Swapping side chains on an antibody against a Caulobacteraceae nuclease

The target was a nuclease from Caulobacteraceae, possibly a single domain: MVGALALMSFAGAAHAQSVCQGSAPSVGVEIHGPVLQVLDSERLCVALGATPDQWVEVRLAPEPLQKTSAYPANRGSLMAVAFAQNITCKIVGAEGGLPVATCKVDDQSVRALTRQPAAYTAGQAWR

The starting antibody Fv, numbered sequentially along each chain, was: VH: EVKLEESGAELVRPGASVTLSCAASGYDFTISLTHWVKQPPVGGLEWIGTLFPFLGGQAYNQNFKGRATLTADKSSSTAYMELRSLTSEDSAVYYCTRELFSFGYSSRNGGLDYWGQGTSVTVSS VL: DIQMTQSPSSLSASLGGKVTITCQSSQDVYKFVGWYQHKPGKGPRLLIHYTSKLGPDIPSRFSGSGSGRDYSFSISNLEPEDTATYYCLQERPMPFTFGAGTKLELK

Predicted starting complex, target first:
Amino acid sequence: MVGALALMSFAGAAHAQSVCQGSAPSVGVEIHGPVLQVLDSERLCVALGATPDQWVEVRLAPEPLQKTSAYPANRGSLMAVAFAQNITCKIVGAEGGLPVATCKVDDQSVRALTRQPAAYTAGQAWR
Amino acid sequence: EVKLEESGAELVRPGASVTLSCAASGYDFTISLTHWVKQPPVGGLEWIGTLFPFLGGQAYNQNFKGRATLTADKSSSTAYMELRSLTSEDSAVYYCTRELFSFGYSSRNGGLDYWGQGTSVTVSS
Amino acid sequence: DIQMTQSPSSLSASLGGKVTITCQSSQDVYKFVGWYQHKPGKGPRLLIHYTSKLGPDIPSRFSGSGSGRDYSFSISNLEPEDTATYYCLQERPMPFTFGAGTKLELK
């Protein structure tokens, strides 16, 4: 019963830590600001101001029925679409303590943009 | 007053590496993007990459992937670019420039609004 | 990568006149186009961002317009100090890509 291997496996997942320290907004609230962190394919840190206590983590709301795509929407795709961009998110629910939001960049759905081939290609620039 | 002060001219041999610096003042360097741009003696400007010092996030132009490394020292508000395996094609002026985030409803980032003076790199034998 | 096709590559113009420079992107860039002035020995200078927004302390004789893939930039009331090379830049997504530049000379 040696837990060392299990501990090493769990250490690899810790890099998903959010820098957002802001309070979750209520359902129906609309927030706006630059995206300063993309944690994975669905989670964004949206900055309402200059300090982390003004940064709100949101999870992108699930899309309705959609076609299978050859281009996976991954963290890189979301970086390409949203990082450093001013984004508008409407809070539509909560899941596991996180606000769930529908988000747009320049009036275009973030979810729709991340499924474009150009987003997949551009996302590979990030390290 | 916003300033980006770049390091001095470099003369290096092919195959060597060089590290250029860009010292920022007059703004919050840590919560800003710093971009690097190449101007060869002939031809136009080429974007190299960007660094977000707060998180250490980096993006690179494919043309420089594997040869360029962007870093920062947050305590001195200084950005660095290392270029490795230099060839004569790397002889150019290199600029740093900033991009601020804009906070507030319906705002947009304001572009690459302040630039360093440029660092000349000459690669010759 | 997004290609930015800038025209013309060079032009000459008279003081007090007007010039227009264009950039066409290889795909929609959603108005994320900036215009930069570059003079020898200096860093580039931001003139226009987000298609039409003036940079800080930039006079209104500089202007920009466009949407989709087609963007243009104009200088009116040309002055001797406008002799420079001008670049468009697309800023969405990374990698950022410049047009090839337009050399403007005043007669």

All structures and binding outcomes were computed predictions, untested by experiment.

Trial 1, heavy T50→R/F52→W, brought a large predicted loss in affinity. W52 still lay against target L36 and F83, while R50 only brushed the surface. Heavy Q58 and S102 lost their hydrogen bonds to target R127 and N86. Two bulkier side chains may have crowded this largely nonpolar patch.

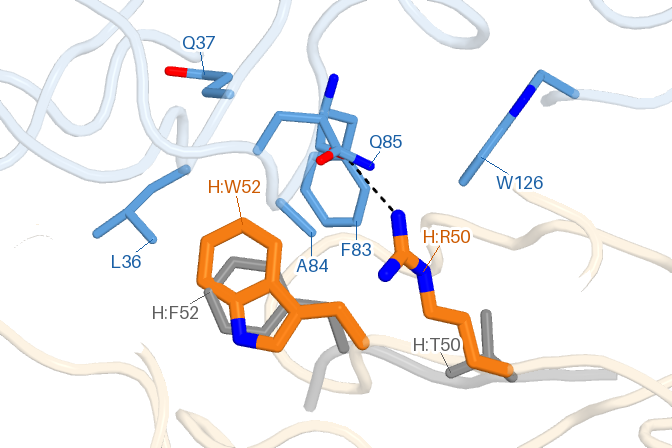
Heavy T50→R/F52→W near target L36, F83 and W126, with old side chains gray, new ones orange and target residues blue. Throughout, dashed lines are the polar contacts of just the one model drawn; a bond that most other predictions lack is treated as absent in the text.

In trial 2, the heavy A59→D/S107→N variant was predicted to engage far less strongly than the parent, the best design so far. A59 had rested on target A125 and W126, and the S107 backbone had bonded to target H32. The variant could not be placed reliably, so a penalty for burying charge at 59 remained a guess.

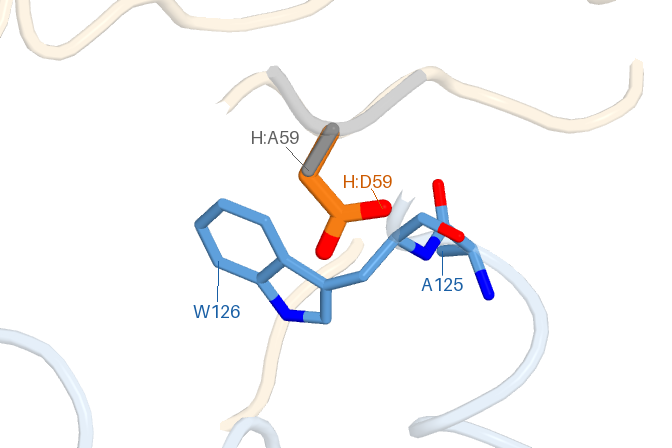
Heavy A59→D, overlaid on the parent's pose, beside target A125 and W126.

Following heavy N109→D and light Y50→F/R92→H in trial 3, weaker binding was expected. D109 lost asparagine's hydrogen bond to the target A84 backbone, and F50 lacked the hydroxyl that had bonded to target D106. Heavy R108's salt bridge to that aspartate also went. New contacts from H92 to target V81 and Q85 apparently could not compensate.

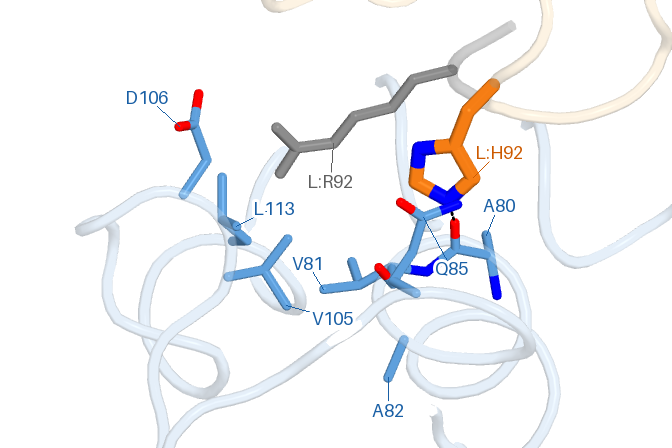
Light R92→H near target V81, Q85 and D106.

The trial 4 calculations indicated that heavy F54→M/S102→N was roughly neutral toward complex formation. M54 left target V19 but still offered target W55 a nonpolar surface. Position 102 kept its bond to target N86, plausibly because it used the backbone. The parent stayed.

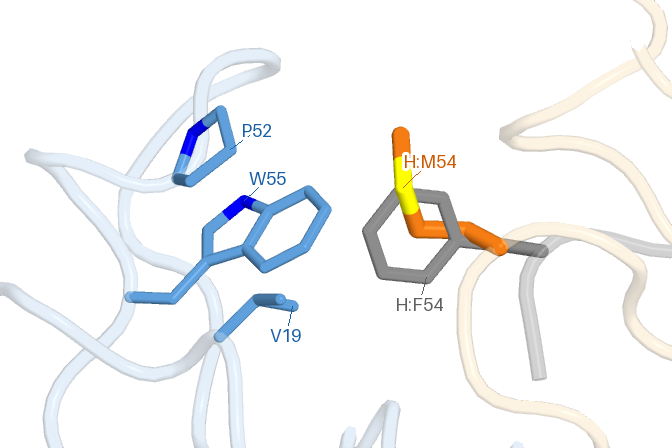
Heavy F54→M beside target V19, P52 and W55.

Trial 5's variant, heavy F52→V/A59→Y/F101→Y, was modelled as binding much less tightly, with no trustworthy placement. Both phenylalanines had covered target L36, with F52 also against target F83, and A59 had sat on target A125 and W126. Changing size and polarity together may have spoiled a close hydrophobic fit.

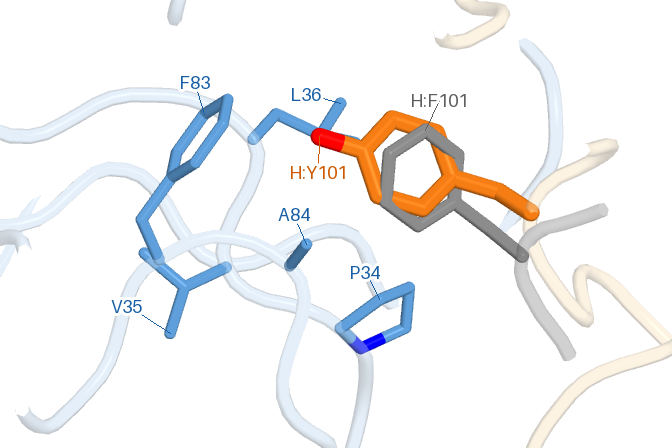
Heavy F101→Y near target P34, L36 and A84.

Trial 6, heavy G57→P and light M94→Q, gave a predicted gain in affinity and became the parent. Q94 kept methionine's contact with target W126, and P57 only grazed target R127. Neighboring heavy Q58, however, settled onto target F83 and W126. Proline may have stiffened the CDR-H2 loop in a useful shape, though neither swap was tested alone.

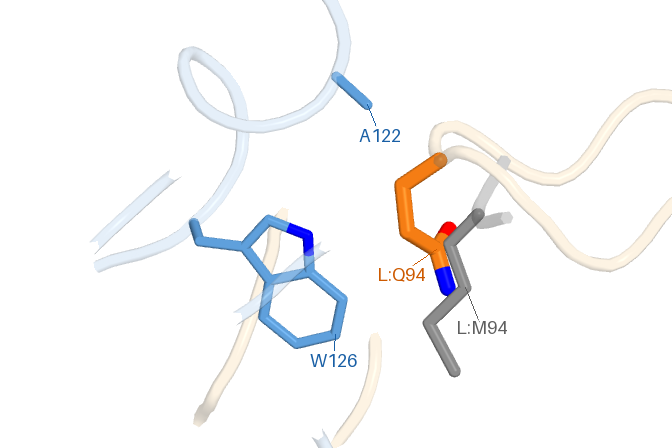
Light M94→Q beside target A122 and W126.

In trial 7, heavy F52→P/F54→L/S102→A left the antibody with far weaker predicted engagement. The phenylalanines had covered target L36, F83, V19 and W55, and the S102 backbone had bonded to target N86. Lost aromatic surface was a plausible cause, but the new arrangement was too uncertain to inspect.

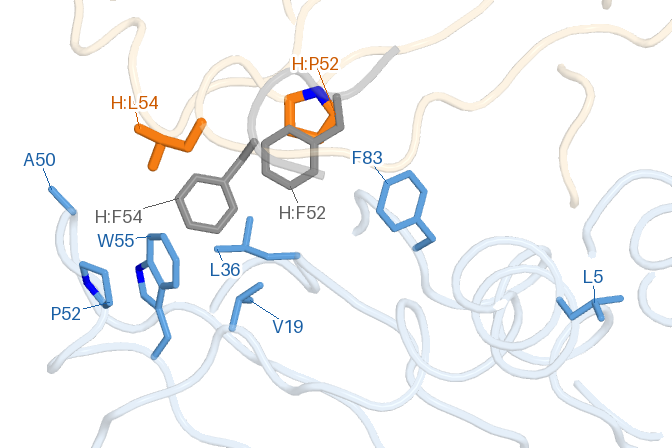
Heavy F52→P/F54→L near target V19, L36, W55 and F83.

After light Y50→Q/R92→A in trial 8, the antibody was expected to bind less tightly. Q50 failed to replace tyrosine's hydrogen bond and packing with target D106, and the short A92 no longer reached target Q85. Both changes thinned the light chain's contact with this polar region.

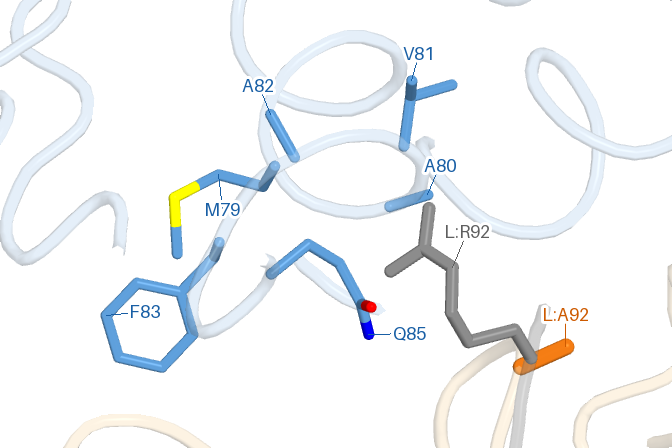
Light R92→A near target A80 and Q85.

Calculations for trial 9 indicated that heavy F52→I/P53→L/F101→L strongly disfavored the complex. I52 kept target F83, and L101 kept target P34 and A84, but both lost target L36. Position 53 made no stable contact either way. Hydrophobicity alone seemed insufficient without the reach of the rings.

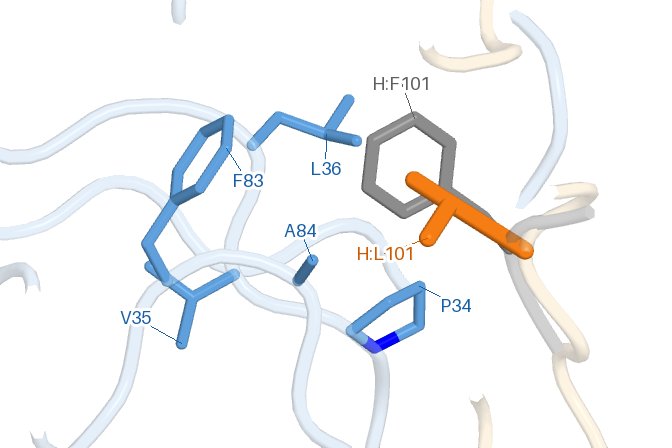
Heavy F101→L beside target P34, L36 and A84.

Trial 10's variant, heavy P53→I/F103→L, was predicted to bind more loosely than the parent. F103 had spread across target P34, A47, G49 and A50, whereas leucine retained only A50. Such small residues probably let a flat ring lie close. Position 53 stayed off the target, although removing proline could have altered its loop.

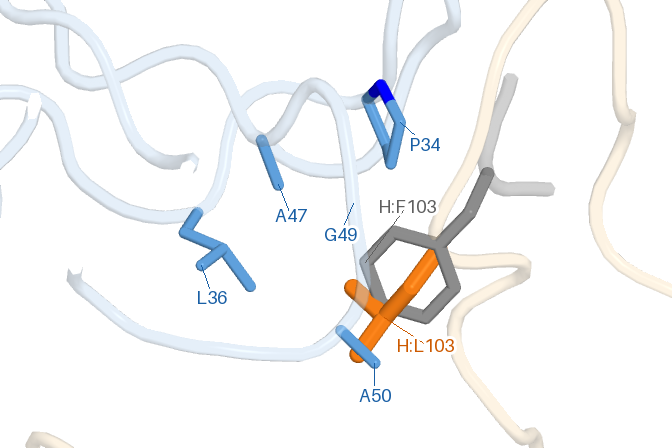
Heavy F103→L near target P34, A47, G49 and A50.

Trial 11, heavy I31→L/F52→G/Y105→F, produced a steep drop in computed affinity. The antibody shifted, and each position lost its target partners: W55 for 31, L36 and F83 for 52, and H32 for 105. The gap left by glycine may have unseated the surrounding loops.

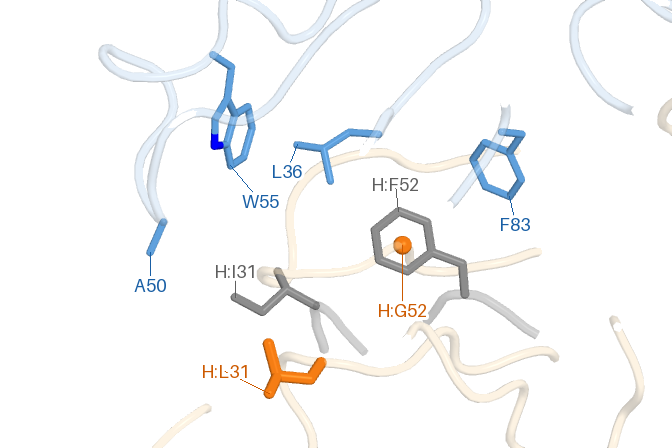
Heavy I31→L/F52→G near target L36, W55 and F83.

In trial 12, the variant with heavy F54→Y/Q58→T and light P95→T was predicted to engage more strongly and became the parent. Y54 kept a ring on target W55. T58 gave up glutamine's packing but preserved the backbone bond to target R127, while T95 skimmed target A122. The benefit may have come through neighbors, as heavy L55, P57 and A59 gained contacts with target V19, W126 and A125, respectively.

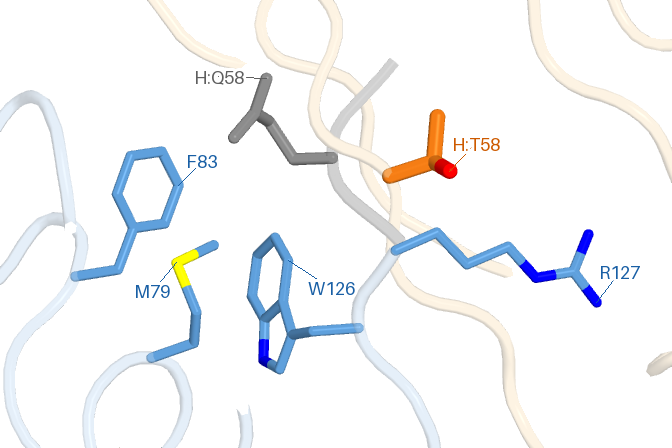
Heavy Q58→T beside target F83, W126 and R127.

Following heavy F52→M/L55→H and light Q94→L in trial 13, much weaker binding was expected. The old residues had touched target F83 (F52), V19 and Q37 (L55), and A118 (Q94). No dependable structure emerged, though flexible methionine and more polar histidine may have fitted the hydrophobic patch poorly.

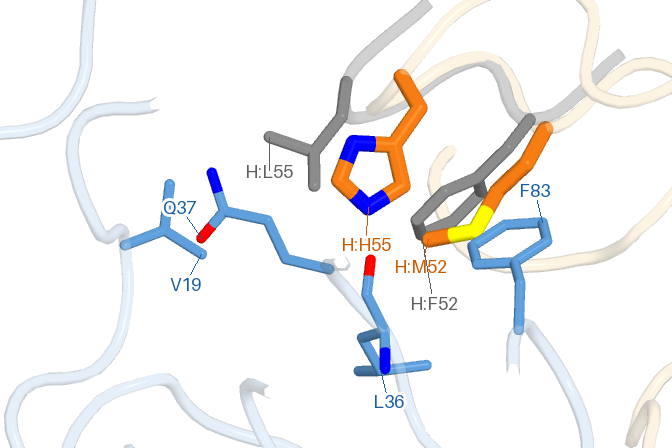
Heavy F52→M/L55→H, overlaid on the parent's pose, near target V19, L36, Q37 and F83.

The trial 14 calculations indicated that heavy Y105→P/S106→D with light F32→Y favored complex formation, and all three were carried forward. F32 had leaned on target V105; Y32 lay against target D106 and hydrogen-bonded to it. Both heavy positions only brushed target H32, before and after. A hydroxyl meeting a carboxylate was an appealing explanation, but the antibody also shifted, bringing heavy P57 onto target F83 and heavy F103 onto target L48.

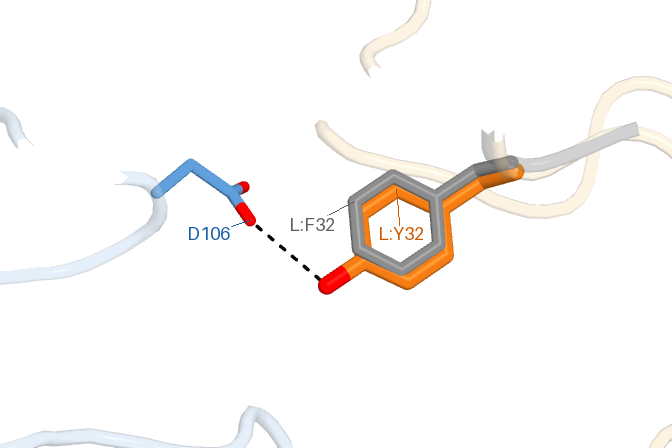
Light F32→Y beside target D106, with the old antibody overlaid on the new pose.

Trial 15's variant, heavy I31→F and light Q94→I/T95→L, was predicted to bind about as tightly as the parent and was not kept. F31 added target P52 alongside W55, I94 traded target T121 for A80 and W126, and L95 reached target A125. Losing the bond between heavy S107 and target H32 may have offset the extra packing.

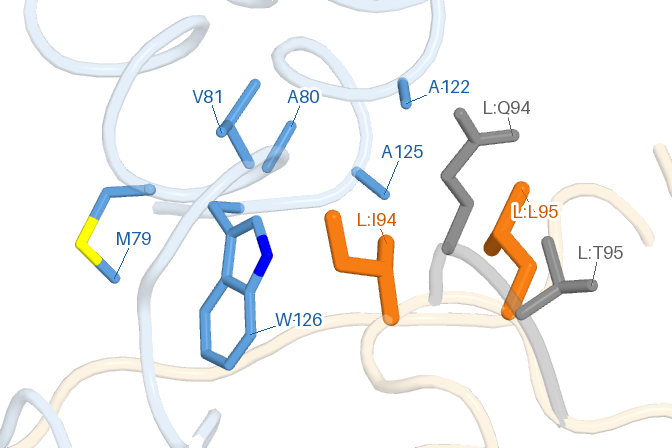
Light Q94→I/T95→L near target A80, A125 and W126, with the old antibody overlaid on the new pose.

Trial 16, heavy L55→Q and light P93→I/F96→G, lowered predicted affinity. Polar Q55 kept target Q37 but lost target V19. Although I93 reached target A80, the antibody moved and heavy P57 left target F83 and W126. F96 had made no stable target contact, so any role was probably structural.

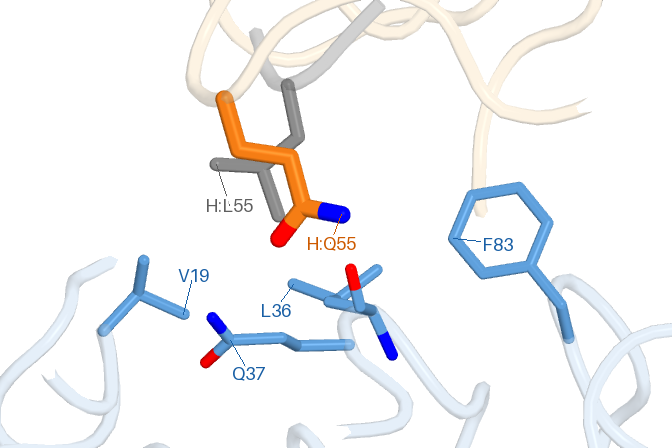
Heavy L55→Q beside target V19 and Q37.

The best design came from trial 14 and was predicted to bind far better than the start. It carried heavy F54→Y/G57→P/Q58→T/Y105→P/S106→D and light F32→Y/M94→Q/P95→T: VH: EVKLEESGAELVRPGASVTLSCAASGYDFTISLTHWVKQPPVGGLEWIGTLFPYLGPTAYNQNFKGRATLTADKSSSTAYMELRSLTSEDSAVYYCTRELFSFGPDSRNGGLDYWGQGTSVTVSS VL: DIQMTQSPSSLSASLGGKVTITCQSSQDVYKYVGWYQHKPGKGPRLLIHYTSKLGPDIPSRFSGSGSGRDYSFSISNLEPEDTATYYCLQERPQTFTFGAGTKLELK

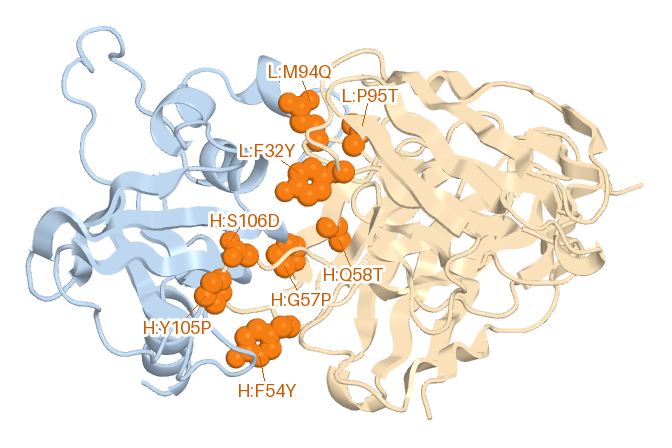
The final complex, with the target pale blue, the antibody pale orange and changed side chains as orange spheres.

The predictions favored an aromatic core: heavy F52 on target L36 and F83, heavy F101 on target P34, L36 and A84, and heavy F103 along target A47 through A50. Every variant replacing heavy F52 fared far worse, although each carried other swaps, including both replacements of heavy F101. Heavy 54, facing target W55, seemed more tolerant, accepting tyrosine or methionine.

Around that core, the favored design put nonpolar heavy L55 on target V19 and compact heavy P57 on target F83 and W126. Backbone bonds joined heavy T58 to target R127 and heavy S107 to target H32 and N86. Hydrogen-bond donors served the target A84 backbone (heavy N109) and target D106 (light Y32), while the long light R92 lay against target Q85. The predictions argued against resizing the core rings, stripping those donors or, more tentatively, putting charge or bulk at heavy 59.